The starting design is a nanobody that sits against a largely helical, acidic patch on a RidA family protein from Mycobacteroides.

Target sequence: MRPITNDQAPEPFGAYSPAVRIGNLVQVSGQIGFDRATAGFAAGDAYRQTVQALNNVRTLLQEADLDLADLLMLRVYAAAAEDFPAINEAFQDVLVEPYPARTTLFGGLPAGVLVEIDGLAVAADV

Starting nanobody: EVQLVESGGGVVQPGGSLRLSCVASRIDFSKTYMAWYRQTPGNQRDWLATITRRGFTLYADSVKGRFTVSRDNAKNTVYLQMNSLRPEDTALYYCRDKSDDYWGQGTLVTVSS

Residues are numbered sequentially along each chain, not by an antibody scheme. In the binder's CDR2, R53 and R54 form salt bridges with target E89 and D93, while T50, T52 and L58 lie against target P85. Y33 in CDR1 rests on target D45 and A86, and framework residues Y37 and W47 meet target E82. From CDR3, R96 pairs with target E82, K98 with target E82 and D83, and D100 with target R48.

All structures and effects here are computed, not measured, and each ranking reflects how a model rates the predicted interface.

## Mutant 1

What does R53->S/R54->Y do to the starting design?

Prediction: It ranks far worse. Both arginines formed salt bridges with target E89 and D93, so losing two positive charges is a plausible cause. The mutant cannot be placed reliably, leaving its contacts unknown.

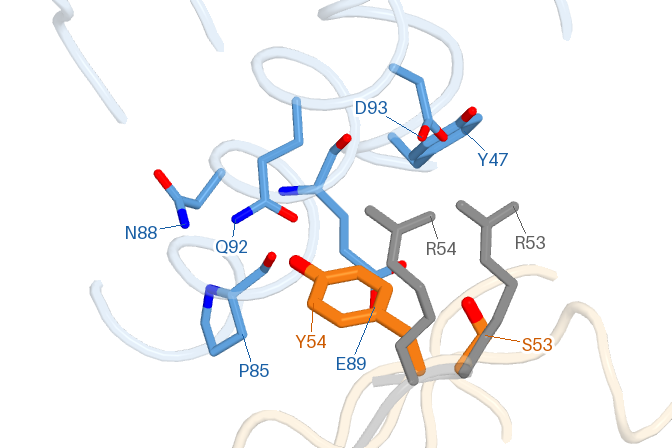
R53->S/R54->Y is laid onto the earlier pose near target Y47, E89 and D93, with old side chains gray, new ones orange and target residues blue. Throughout, dashed lines are the polar contacts of just the one model drawn; the description keeps to bonds found in a majority of the models.

## Mutant 2

Does removing a methyl group with T52->S matter?

Prediction: It is expected to enhance affinity and is carried forward. Serine keeps the contact with target P85 and the hydrogen bond to target E89, but stops packing against that glutamate. Binder R53 gains a backbone hydrogen bond to it, suggesting that the smaller side chain lets the loop settle.

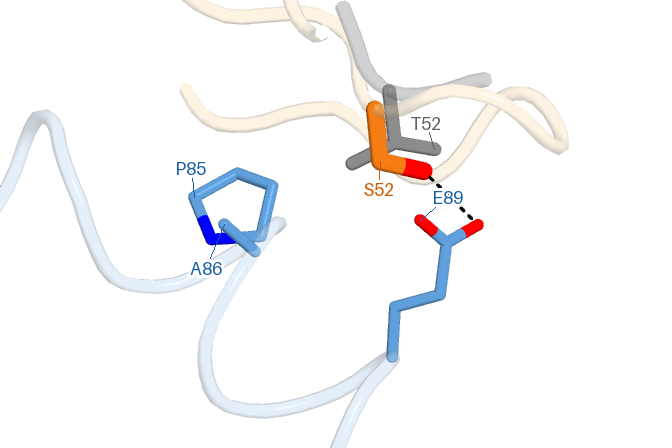
T52->S is shown beside target P85, A86 and E89.

## Mutant 3

How does adding R53->S/L58->Y change the ranking?

Prediction: The mutant ranks better and becomes the best design so far. S53 gives up both salt bridges and the contact with target Y47, making only a hydrogen bond to target E89. Y58 adds target F84 to leucine's contacts with target A81 and P85. Broader aromatic packing may outweigh the lost charge, though neither mutation is tested alone.

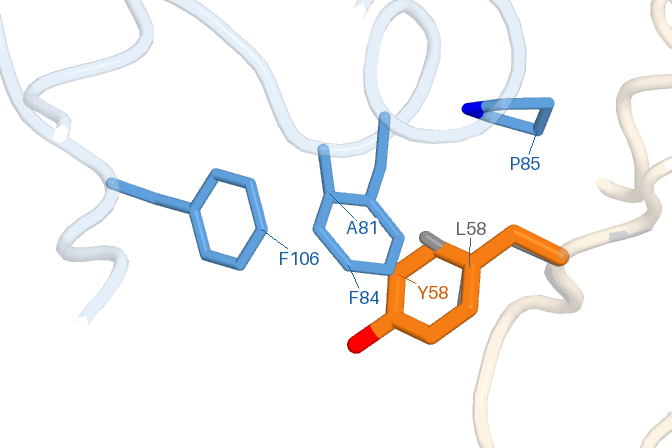
L58->Y is shown with target A81, F84, P85 and F106.

## Mutant 4

What follows from R54->Y/D100->S?

Prediction: The pair is expected to reduce affinity. Y54 lies against target E89, Q92 and D93 and hydrogen-bonds to the last, but cannot replace arginine's salt bridges. Binder position 100 has no stable contact before or after, which points to position 54 as the likelier cause.

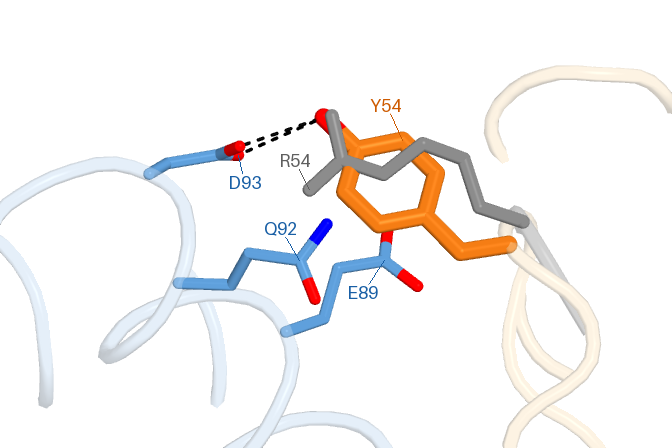
R54->Y is shown with target E89, Q92 and D93.

## Mutant 5

How does the conservative pair S52->T/R54->K fare?

Prediction: It ranks worse. T52 makes the same contacts as serine, whereas K54 keeps the salt bridge to target D93 but loses the one to target E89. Binder T50 also stops packing against target E82. Either mutation could contribute.

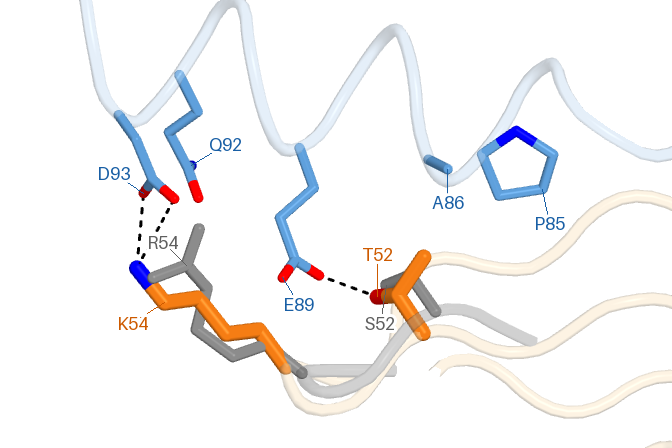
S52->T/R54->K is shown near target P85, E89 and D93.

## Mutant 6

What happens when G55->R adds a positive charge to CDR2?

Prediction: The ranking is about the same, and glycine stays. G55 only grazes target E89, and arginine finds no lasting partner. Extra charge seems to offer little unless it is positioned to pair.

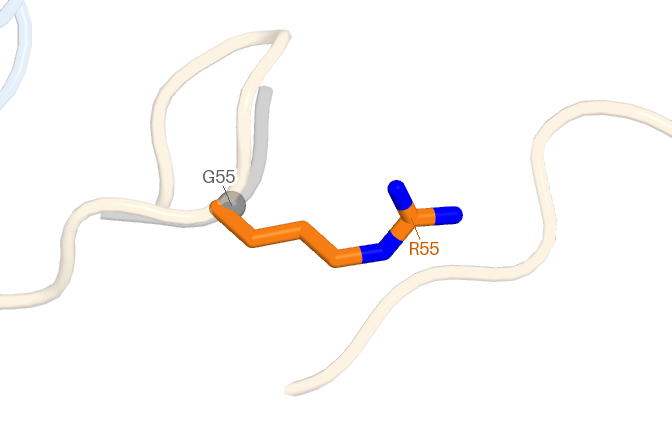
G55->R is shown with no target residue close enough to draw.

## Mutant 7

Where does D28->I/R54->Y/D100->S rank?

Prediction: It ranks worse than the best design so far. Binder positions 28 and 100 make no steady contact in either form. Y54 again offers target D93 a hydrogen bond in place of two salt bridges, the probable source of the loss.

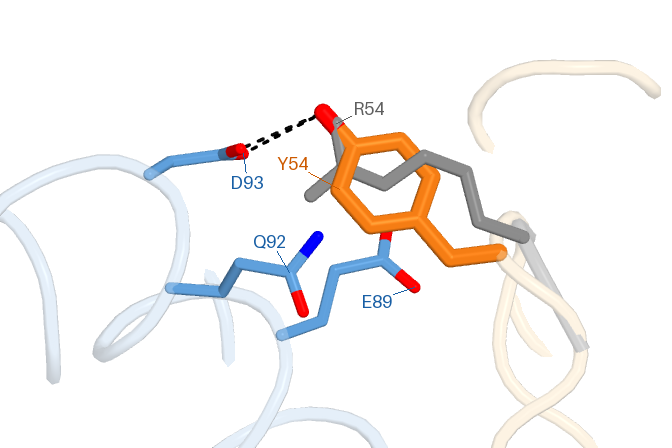
R54->Y is shown beside target E89, Q92 and D93.

## Mutant 8

What is the effect of Y33->W/S52->A/S53->W?

Prediction: Together these are expected to enhance affinity, and all three are kept. W33 trades hydrogen bonds to target A46 and D83 for one to target D45, and packs against target A46, D83 and A86. A52 loses serine's hydrogen bond to target E89, but W53 hydrogen-bonds to that residue and covers both it and target Y47.

Elsewhere, binder S99 and D100 engage target R48, and binder R54 replaces binder F56 against target Q92. The large rings may fill the interface better, but no single mutation can be credited.

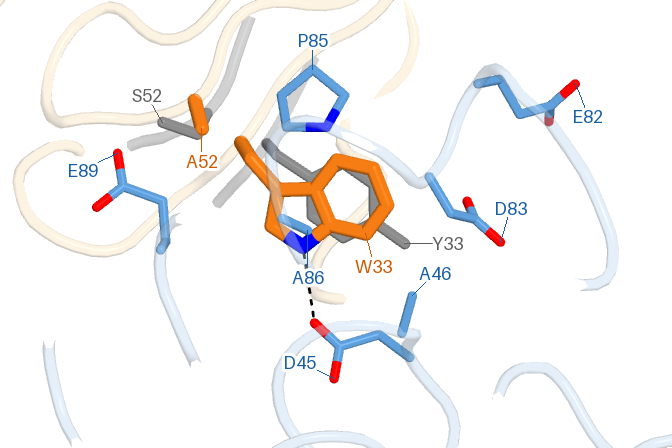
Y33->W/S52->A is shown among target D45, A46, D83, P85, A86 and E89.

## Mutant 9

How does CDR3 respond to S99->L?

Prediction: The design ranks worse. Leucine touches target D45, but the backbone hydrogen bond to target R48 disappears. Binder W33 shifts toward target Y47 and loses its hold on target D45, A46 and D83, suggesting that leucine crowds it.

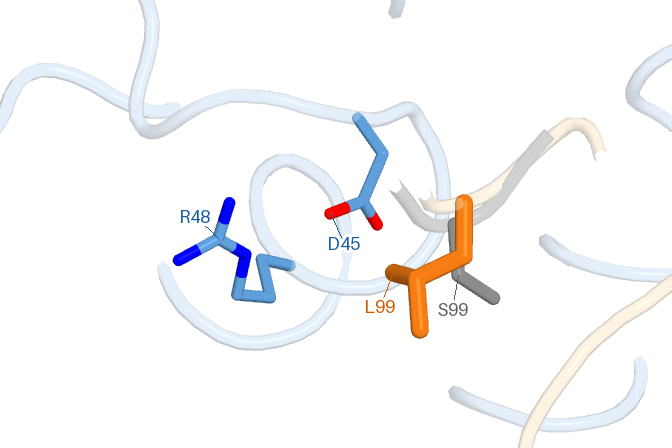
S99->L is shown with target D45 and R48.

## Mutant 10

What does K31->Y do at the edge of the interface?

Prediction: It is expected to reduce affinity sharply. K31 only brushes target D93, and the mutant has no dependable pose. Lost attraction to the acidic surface may contribute, but the contacts do not explain so large an effect.

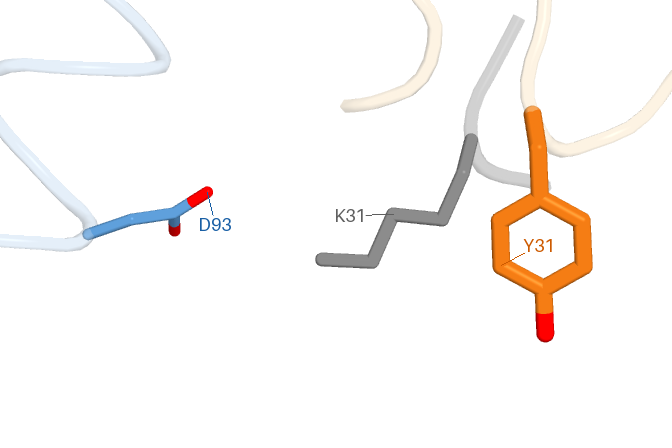
K31->Y is shown near target D93.

## Mutant 11

How does A52->P/F56->Y/R96->K compare with the best design so far?

Prediction: It ranks far worse, and its placement is uncertain. Previously, A52 and F56 both lay against target P85 and E89, and R96 paired with target E82. Proline might distort CDR2, but the three effects cannot be separated.

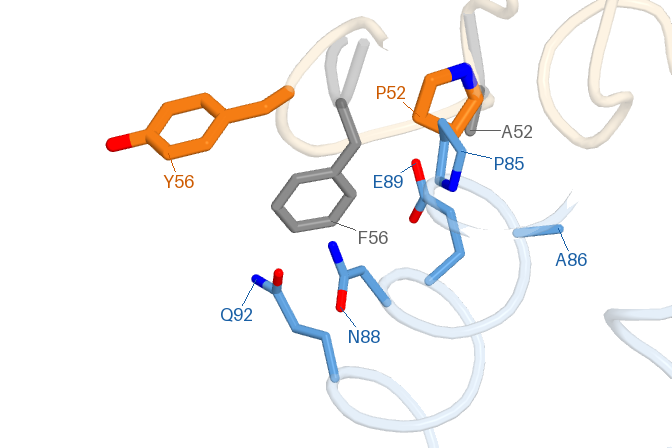
A52->P/F56->Y is overlaid on the earlier pose near target P85, N88 and E89.

## Mutant 12

What happens with R54->T alone?

Prediction: A large drop in affinity is expected. No reliable pose emerges, but threonine is neutral and probably too short to replace an arginine that spans target E89, Q92 and D93.

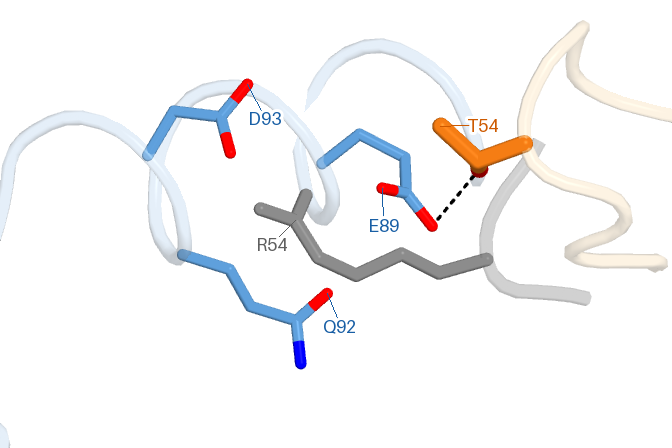
R54->T is shown with target E89, Q92 and D93.

## Mutant 13

Does S99->T shift the ranking?

Prediction: It is essentially unchanged, so serine stays. Threonine preserves the backbone hydrogen bond to target R48 that leucine lost, consistent with room for a small side chain here.

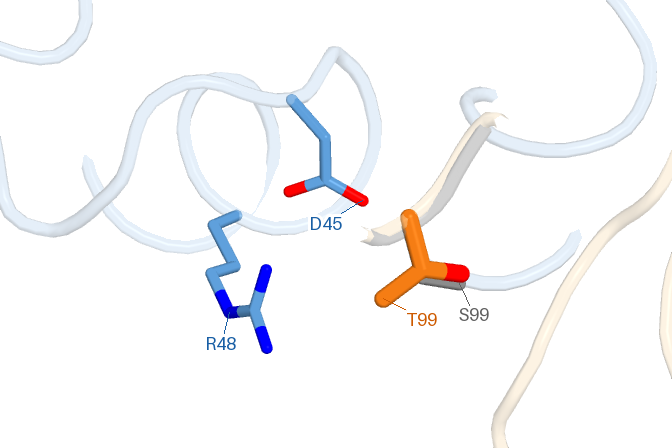
S99->T is shown beside target D45 and R48.

## Mutant 14

What comes of W33->Y/W53->S/Y58->F?

Prediction: The combination ranks worse. Y33 recovers its earlier hydrogen bonds but lacks tryptophan's bond to target D45. S53 no longer packs against target Y47 and E89, and F58 loses the contact that tyrosine now makes with target F106. The salt bridge from binder D100 to target R48 also goes. Thinner packing is a reasonable explanation, though each mutation's share is unknown.

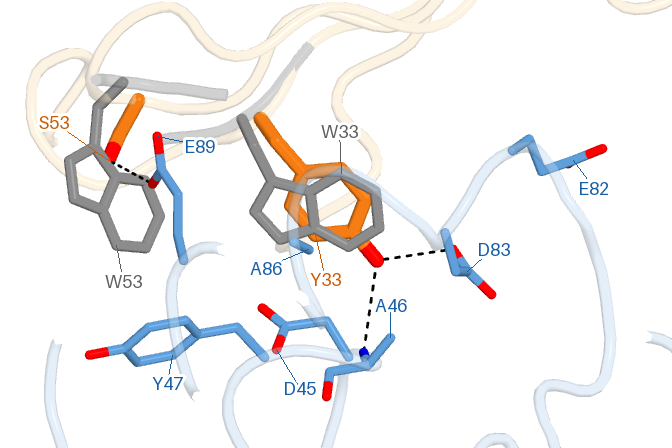
W33->Y/W53->S is shown among target D45, Y47, D83 and E89.

## Mutant 15

What does R54->K do by itself?

Prediction: It is expected to reduce affinity greatly. Lysine retains the salt bridge to target D93, but loses the one to target E89, the hydrogen bond to that residue's backbone and the contact with target Q92. Binder W53 also loosens its grip on target E89, although binder G55 and F56 gain backbone hydrogen bonds to it. Arginine's broad guanidinium group appears to matter beyond its charge.

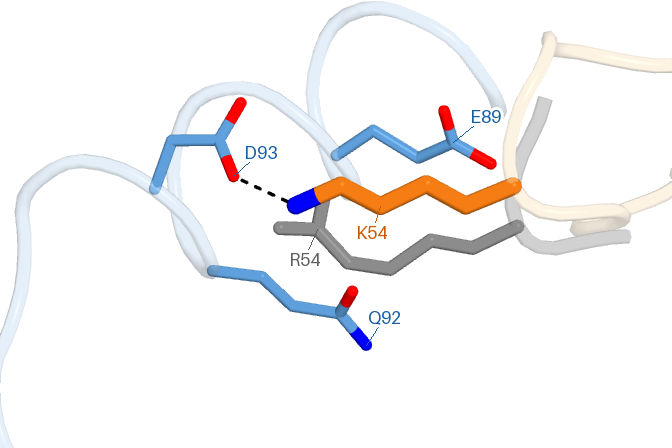
R54->K is shown with target E89, Q92 and D93.

## Mutant 16

How does T57->I fare?

Prediction: It ranks about level with the best design so far and is not adopted. Both side chains merely skim target P85, so their polarity probably matters little. Binder F56 gains a contact with target Q92 without evident benefit.

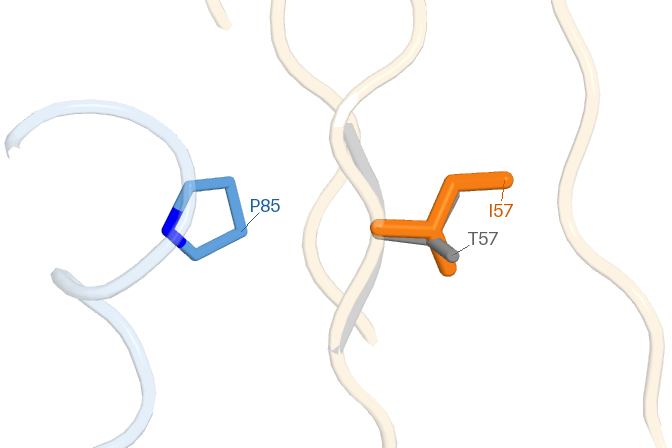
T57->I is shown near target P85.

## Mutant 17

What results from K31->V/R54->L/Y58->N?

Prediction: This mutant ranks far worse and has no trustworthy pose. It removes two positive charges, including the arginine paired with target E89 and D93, and the ring lying on target A81, F84, P85 and F106. The single mutations at position 54 suggest that losing arginine could be enough.

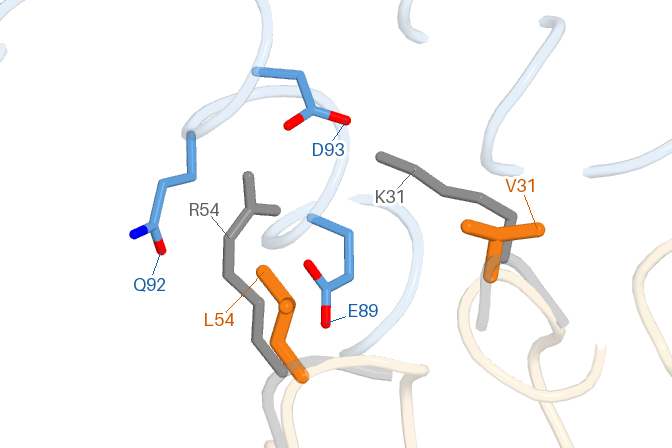
K31->V/R54->L is laid onto the earlier pose beside target E89, Q92 and D93.

## What the target wants

The best design overall is mutant 8, which carries Y33->W/T52->A/R53->W/L58->Y relative to the start. It ranks far better than the starting nanobody, and its interface is predicted with moderate confidence.

Final nanobody: EVQLVESGGGVVQPGGSLRLSCVASRIDFSKTWMAWYRQTPGNQRDWLATIAWRGFTYYADSVKGRFTVSRDNAKNTVYLQMNSLRPEDTALYYCRDKSDDYWGQGTLVTVSS

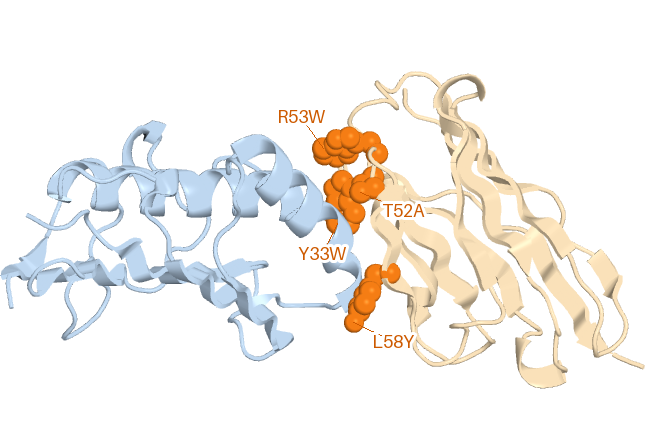
The final complex is shown with the target pale blue, the binder pale orange and the side chains that differ from the start as orange spheres.

The predictions most clearly favor arginine at binder position 54, paired with target E89 and D93. Every mutant that replaces it ranks worse, even with lysine. They also favor a small residue at binder position 52 and a set of large aromatics: W33 against target A46, D83 and A86, W53 against target Y47 and E89, and Y58 on the hydrophobic patch around target F84. The evidence for these rings comes only from combined mutations.

Binder Y37, W47, T50, R96 and K98 surround target E82, F56 rests on target P85, and S99 and D100 hold target R48, although most of these positions are not tested singly. The predictions argue against leucine at binder position 99 and tyrosine at 31, and show no gain from arginine at 55 or isoleucine at 57, where the side chains hardly reach the target.